Interviewer: The target is a bacterial MBL fold metallo-hydrolase, with this sequence: MDEIWKVTVWGVRGSLPRPSPACMEYGGNTACIALEQKGHILVLDAGTGLLSLGQALASQKNIKRLDILLSHFHIDHVMGLYAFPPFFDPDREIHLYGGTGLARYLETLVGPPFWPLGIHGSPAKVSFHEIQPKDSFCLDGLTVCTMAGNHPGGSLLYRIDGSGKRLTYALDCEAGGPVFSSLAEFARKSDLLVWDASFTSLDLRPGWGHSTWEQGLELGCAAQARQVLMTHYSWDYLDELIRCQEMQAGQEGICRFAKEGMVITL

The starting minibinder is: MSKKTEERIKEALEASAELMKVSLKFFLRQVKEKRGGEPTPEEIEKFIDHLITIAKITAKRIKKILEEDEKEKKQ

Predicted starting complex, target first:
């Protein structure tokens, strides 16, 4: 029997959080998804949704180690680190992974003058693991591979393999042109492709490093993904628009639209 | 065509119409909030292109529904 993967969506918004009544169906927290398998939790980005994950972890004292994979250092992907409760637990080990400048950028951002407490003042044991595109490494029986994303300032895409399952995390990546073929190959036969649906075809802006849900459907089909999870909705999109897009996609297709608290079993 | 298939096609068309209506609401709000005034001809053209995209996706969904109906009839 293959190991069960539990994927929980903790944040769905891009660029900025949107704490508005019109955004509570899908959620107003920024990017954060957690993969749990064999009692291990692997976190994909640390947006404001990370705070909700931290609250859920209060009842899981047996989990000592947390691994957090950062796509890049824009504020909507790291803002949850400011008050993530596990940082204040001396029995936790927190491992942060990211691209060039990881420790320097996080030590700057999580500290004065931007935050009153520095990341090195954490009672938890914090480790930084700088990684590059095209790296491959193992985490608790998972193989993690990286690819450069097409995003201003750079980003990392993550592909996670284990127990005959594949999850590809492709946020903050523009899908146009030659990058499309590389993305399809990277994501090939993913059980879940997590996709940057920041824009619609109405407001897509070339060079801004984001994509549409329609592009995610096209890529998912080309990659033979089993499911495509749309997320990273523009903070300016009210739930009414997102709901109508989900209805257009229909329940019988491969597209799913992320909501805070959503759980996907792989 | 079965009643079940007819209902699925109706639902797809209704979802498309609602998305077009909400997209117009969103478009007009963006124009007003960003610049004030009326949409430009270029903005209107882009909005119409968006409606065409919505219609094409709906057509693909309906095609799939019809293919599934044909498959079920053969079993």
């Amino acid at each position: 029997m293959d190991e069960i993967w539990k994927v929980t969506v903790w944040g769905v918004r891009g660029s900025l959080p949107r704490p508005s009544p019109a955004c509570m169906e899908y959620g107003g927290n920024t990017a954060c998804i957690a993969l749990e398998q064999k009692g291990h939790i692997l976190v994909l980005d640390a947006g404001t949704g990370l705070l909700s994950l931290g609250q859920a972890l209060a009842s899981q004292k047996n989990i000592k180690r947390l691994d957090i994979l950062l796509s890049h250092f824009h504020i909507d992907h790291v803002m949850g680190l400011y008050a993530f409760p596990p940082f204040f637990d001396p029995d936790r080990e927190i491992h942060l992974y990211g691209g060039t400048g990881l420790a320097r950028y996080l030590e700057t951002l999580v500290g004065p003058p931007f935050w009153p407490l520095g990341i090195h003042g954490s009672p938890a044991k914090v480790s930084f693991h700088e990684i590059q595109p095209k790296d491959s490494f193992c985490l608790d029986g998972l193989t993690v591979c990286t690819m450069a994303g097409n995003h201003p300032g750079g980003s990392l895409l993550y592909r996670i393999d284990g127990s005959g399952k594949r999850l590809t995390y492709a946020l903050d990546c523009e899908a146009g042109g030659p990058v499309f073929s590389s993305l399809a190959e990277f994501a090939r036969k993913s059980d879940l492709l997590v996709w940057d649906a920041s824009f619609t075809s109405l407001d897509l802006r070339p060079g801004w490093g984001h994509s549409t849900w329609e592009q995610g459907l096209e890529l998912g089909c080309a990659a033979q993904a089993r499911q495509v999870l749309m997320t990273h909705y523009s903070w300016d999109y009210l739930d009414e628009l997102i709901r109508c897009q989900e209805m257009q996609a229909g329940q019988e297709g491969i597209c799913r639209f992320a909501k805070e608290g959503m759980v996907i079993t792989l | 065509m079965s009643k079940k298939t007819e209902e699925r096609i109706k639902e797809a068309l209704e979802a498309s119409a609602e998305l077009m209506k909400v997209s117009l609401k969103f478009f007009l709000r963006q124009v007003k909030e960003k610049r004030g005034g009326e949409p430009t001809p270029e903005e209107i053209e882009k909005f119409i292109d968006h409606l065409i995209t919505i219609a094409k996706i709906t057509a693909k969904r309906i095609k799939k529904i019809l293919e599934e109906d044909e498959k079920e009839k053969k079993q």

Designer: All structures and binding outcomes here are computed predictions, not measurements.

Interviewer: The first design makes L19M, V22K and F47V in the binder. Leu19 rests against the target's Cys244, Gln245 and Gln248, Val22 against its Glu240, Leu241 and Cys244, and Phe47 against its Leu202. Does predicted association weaken or strengthen?

Designer: It weakens greatly, and no reliable bound arrangement emerges. Burying a lysine or shrinking Phe47 could spoil the nonpolar fit, but the effects can't be separated. The starting design remains our reference.

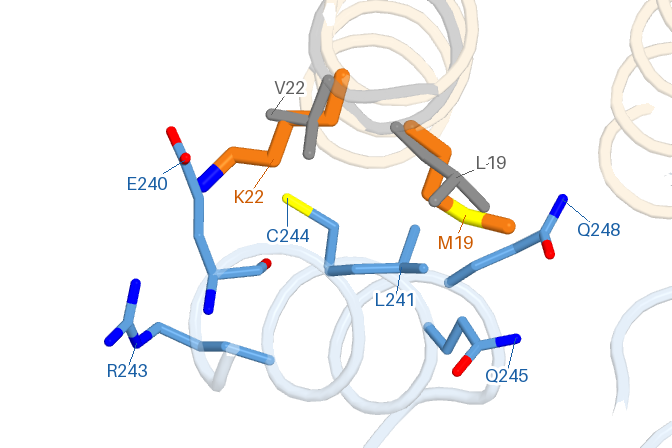
L19M and V22K, overlaid on the earlier pose near target Glu240, Leu241, Cys244 and Gln248, with old side chains gray, new ones orange and target residues blue. These views use one predicted model apiece and draw its polar contacts as dashes; some don't hold up in repeat predictions, and the text doesn't count them.

Interviewer: Next come K25G and K46S. Lys25 forms a salt bridge with target Glu240, while Lys46 leans on target Leu202 and hydrogen-bonds to its backbone. Does this raise, lower or preserve modelled binding?

Designer: It lowers it. Gly25 has no lasting contact, and Ser46 only grazes Leu202. Either loss could matter, and glycine may also loosen the first helix.

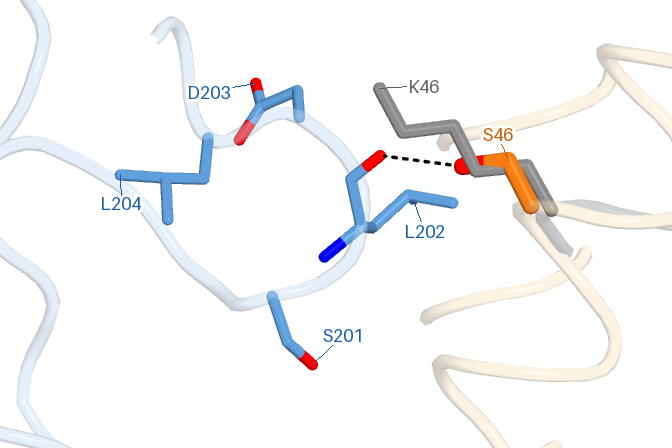
K46S beside target Ser201, Leu202, Asp203 and Leu204.

Interviewer: F47R replaces the ring against target Leu202, and T53H changes a residue skimming target Ser201 and Glu214. Is complex formation predicted to be favored or disfavored?

Designer: Strongly disfavored, with no dependable placement of the binder. A charge probably suits that leucine poorly, though the larger His53 may contribute.

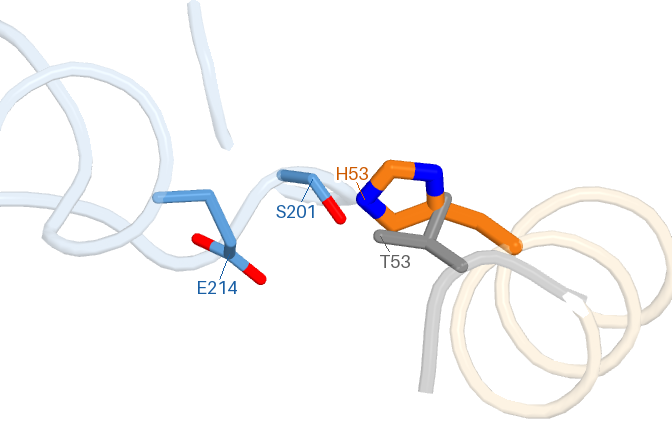
T53H near target Ser201 and Glu214.

Interviewer: Ala15 touches the target's Met247, Phe26 its Leu202, Tyr237 and Leu241, and Phe47 its Leu202. What happens to expected binding with A15T, F26N and F47I?

Designer: It is roughly unchanged, so the reference stays. Thr15 reaches target Met247 and Gln248, Asn26 keeps only Leu241, and Ile47 just brushes Leu202. Binder Arg8 loses its salt bridge to target Glu252, but gains elsewhere, including binder Gln30 against target Asp236, may compensate. In this combination, neither aromatic ring is essential.

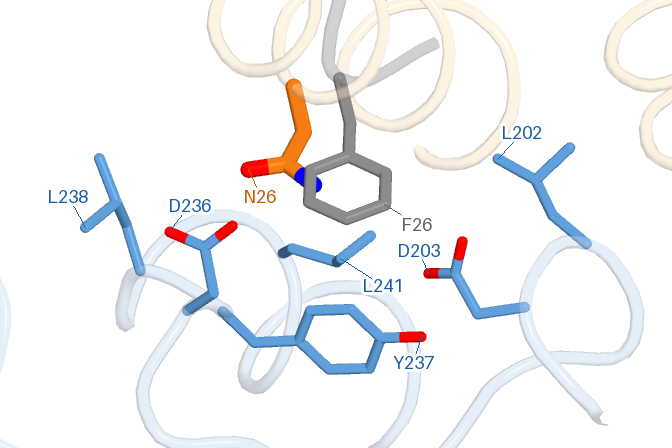
F26N among target Leu202, Asp203, Tyr237 and Leu241.

Interviewer: Judge R8K, R29M and F47S. Arg8 pairs with target Glu252, Arg29 grazes target Leu238, and Phe47 covers target Leu202. Does predicted binding drop?

Designer: Yes, steeply, leaving no convincing complex. Since the design with isoleucine at 47 holds up and those with valine, arginine or serine do not, that position may need enough nonpolar bulk. Each design carries other substitutions, however.

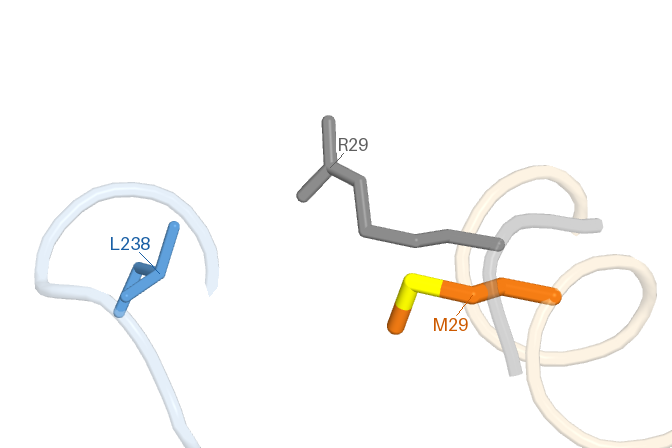
R29M near target Leu238.

Interviewer: Ser23, on the binder's first helix, scarcely reaches target Leu241. What's the computed verdict on S23W?

Designer: Unfavorable: much weaker predicted binding, with no settled docking position. The likely reason is too little room for tryptophan's double ring.

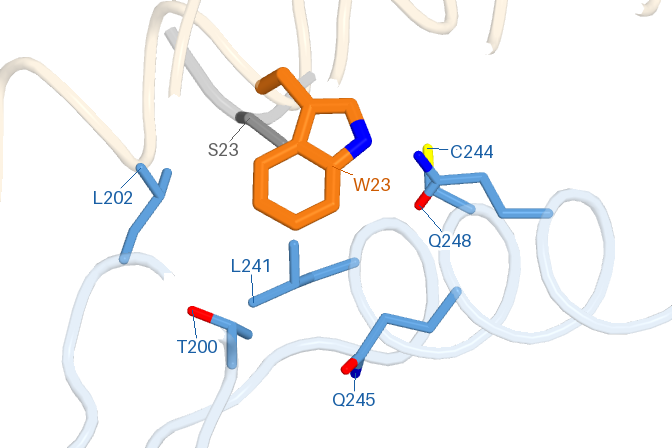
S23W with target Thr200, Leu202, Leu241 and Gln245.

Interviewer: On the second helix, Ile57 lies against target Trp213, Glu214 and Gln248. Does I57W weaken or strengthen the modelled association?

Designer: It strengthens it, and this becomes the reference. Trp57 meets target Trp213, Leu217 and Gln248 and hydrogen-bonds to the Gln248 backbone, while binder His50 gains contact with target Thr200. The broad indole probably covers this partly nonpolar patch better, and it offers a hydrogen-bond donor that isoleucine's side chain lacks.

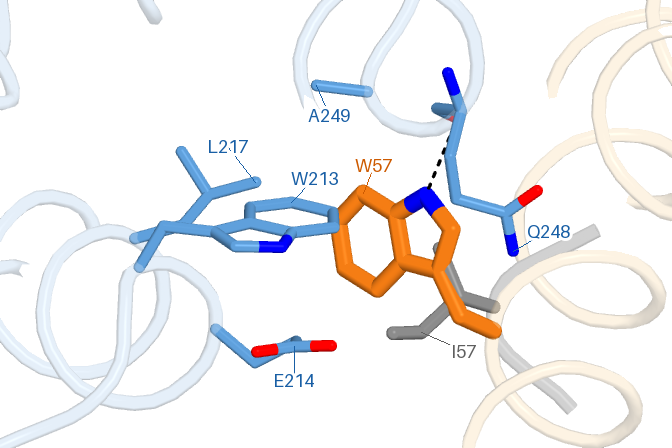
I57W beside target Trp213, Glu214, Leu217 and Gln248.

Interviewer: Binder Gln30 now hydrogen-bonds to target Asp236. Does Q30K raise, lower or preserve predicted binding?

Designer: It preserves it, and the reference is unchanged. Lys30 makes a salt bridge with Asp236, but the cost of drawing charges away from water may cancel any advantage over the hydrogen bond.

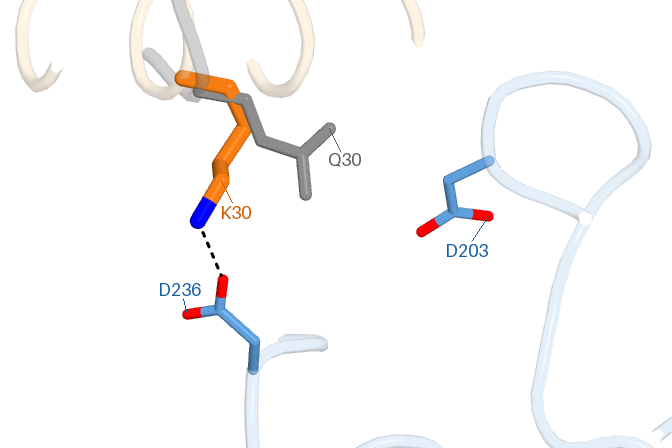
Q30K near target Asp203 and Asp236.

Interviewer: Now Q30K comes with F26H and T58S. Phe26 contacts target Leu202, Asp203, Tyr237 and Leu241, and Thr58 hydrogen-bonds to target Gln248. Is complex formation expected to be favored or disfavored?

Designer: Favored, and all three enter the reference. His26 keeps a ring against Tyr237 and Leu241 while hydrogen-bonding to Asp203, which plausibly suits this mixed polar and nonpolar surface. Lys30 pairs with Asp236. Ser58 only brushes Gln248, which gains a hydrogen bond from binder Ser16. Q30K alone is neutral, so the gain seems to need at least one of its companions.

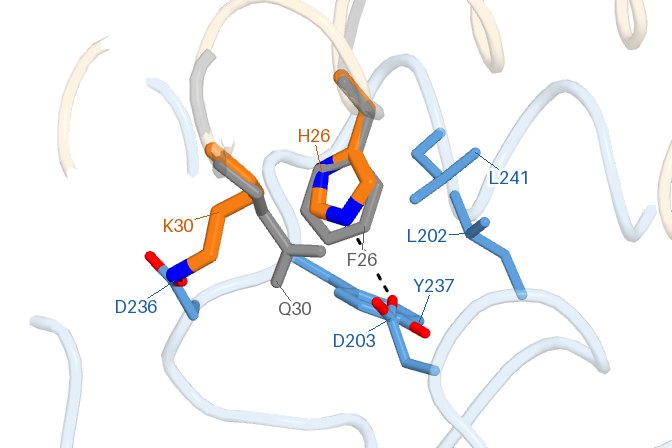
F26H and Q30K with target Asp203, Asp236, Tyr237 and Leu241.

Interviewer: Binder Ser23 lightly touches target Leu202 and Leu241 here. What happens to computed binding if we go with S23I?

Designer: It gets weaker, so serine stays. Ile23 sits against both leucines, and binder Lys46 gains a hydrogen bond to the Leu202 backbone, so the contacts don't explain the loss. Together with the tryptophan result, it suggests that this position prefers something small.

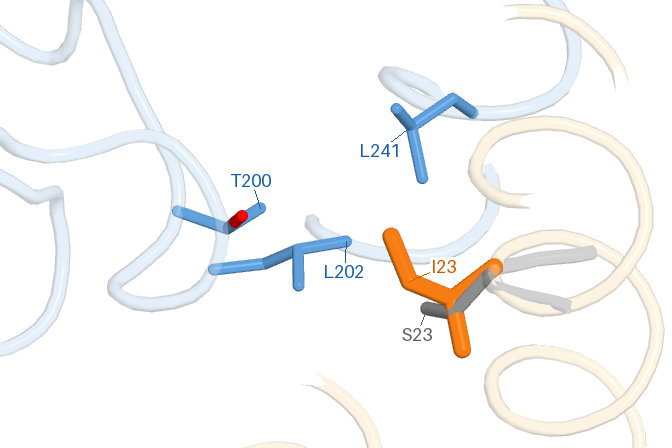
S23I near target Thr200, Leu202 and Leu241.

Interviewer: Judge L19V with K46Y. Leu19 lies along target Cys244, Gln245 and Gln248. Lys46 touches target Leu202 and the similarly charged Arg205, and hydrogen-bonds to the target's Leu204 backbone. Does predicted binding drop?

Designer: Yes, sharply. Val19 no longer reaches Gln245, and Tyr46 retains only a glancing contact with Leu202. Binder Arg8, Ile54 and Arg61 also lose polar links. The shorter valine may seat the helix poorly, though losing the lysine could matter as much.

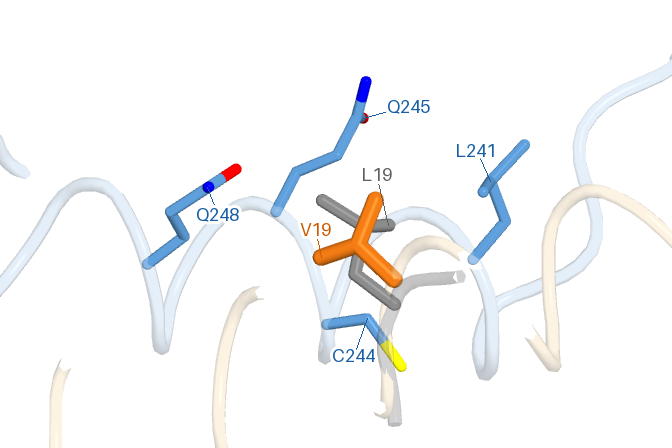
L19V beside target Leu241, Cys244, Gln245 and Gln248.

Interviewer: K46R changes that same lysine, and S16A removes a serine that hydrogen-bonds to target Gln248. What's the verdict on the pair?

Designer: Favorable: stronger predicted binding, and a new reference. Ala16 has a backbone hydrogen bond with Gln248, binder Ser58 now bonds to Gln248 too, and binder His50 bonds to the target's Leu202 backbone. Arg46 merely sits near the positive target Arg205, which explains no gain. Rearranged hydrogen bonds may be responsible, but neither substitution is isolated.

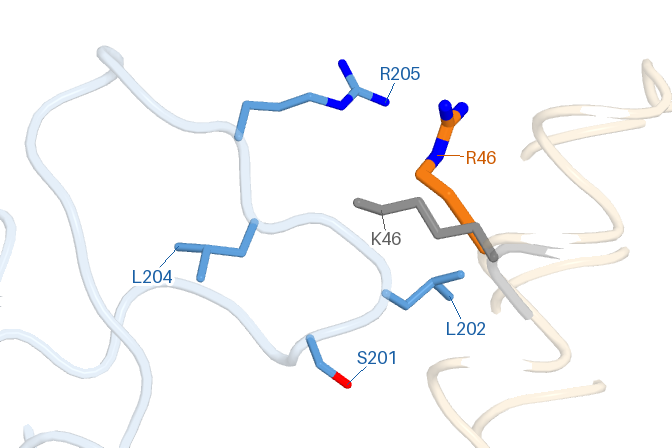
K46R near target Ser201, Leu202, Leu204 and Arg205.

Interviewer: Binder Glu14 and Glu67 make no persistent target contact. Do E14Q and E67A raise, lower or preserve modelled binding?

Designer: They preserve it and are not carried forward. Neither new residue engages the target, which probably explains why removing these charges matters little.

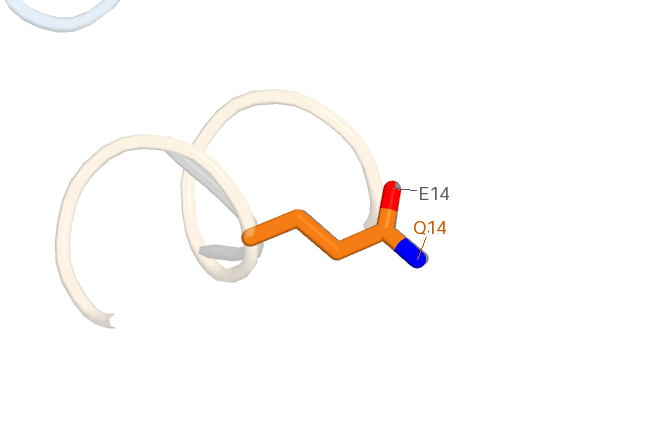
E14Q, with no target residue close enough to draw.

Interviewer: Consider I54A and R61V. Ile54 has a backbone hydrogen bond with target Gln248. Arg61 bonds to the backbones of target Met247 and Gln248 and lies against target Glu252 in a salt bridge. Does predicted association weaken or strengthen?

Designer: It weakens greatly. Ala54 keeps the backbone bond, but Val61 only rests against target Gln251. Binder Ala16 and Leu19 lose contacts too, and a new salt bridge from binder Lys64 to Glu252 does not make up the difference. Losing arginine's polar network is a plausible cause, although Ile54's bulk may also matter.

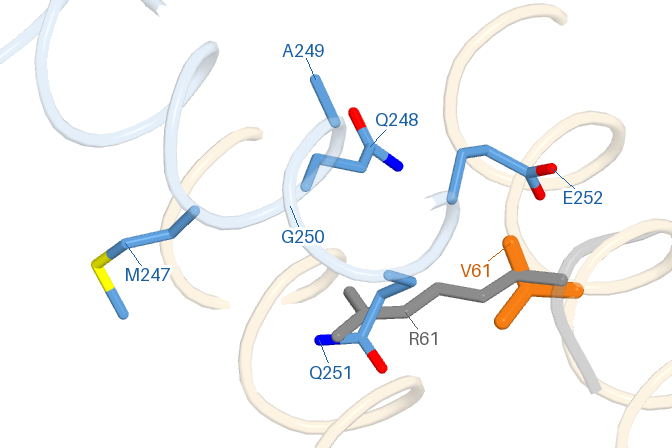
R61V beside target Met247, Gln248, Gln251 and Glu252.

Interviewer: Which design is best overall?

Designer: The one carrying S16A, F26H, Q30K, K46R, I57W and T58S. It is predicted to bind far better than the start, with a confidently modelled interface. Its sequence is: MSKKTEERIKEALEAAAELMKVSLKHFLRKVKEKRGGEPTPEEIERFIDHLITIAKWSAKRIKKILEEDEKEKKQ

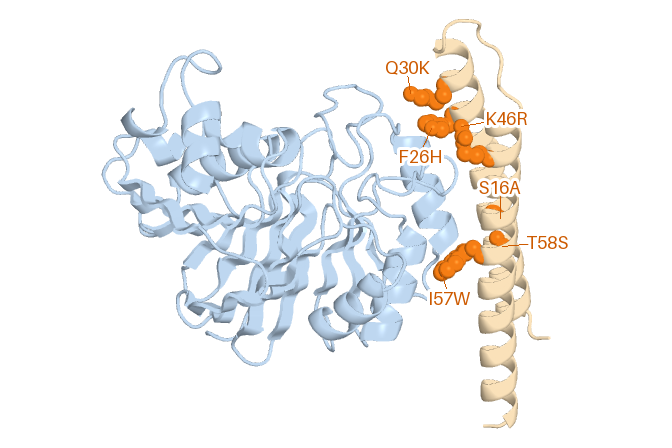
The whole final complex, with the target pale blue, the binder pale orange and side chains that differ from the start as orange spheres.

Interviewer: What does this target want from a binder?

Designer: The predictions favor tryptophan at binder position 57, against target Trp213 and Leu217, the only gain traced to a single substitution. They also appear to favor nonpolar binder residues Leu19 and Val22 around target Cys244, and a sizeable nonpolar side chain at 47 against target Leu202.

Around these, the favored design places polar partners: binder His26 with target Asp203, Lys25 with target Glu240, His50 with target Ser201, Ser58 with target Gln248, and Arg61 with target Glu252 and the nearby backbone. Support for these comes from combined substitutions or modelled contacts alone.

The predictions argue against enlarging binder Ser23 and, less directly, against putting charge at 22 or 47 or shortening Leu19, Lys25 or Arg61. An added contact or salt bridge does not by itself ensure stronger predicted binding.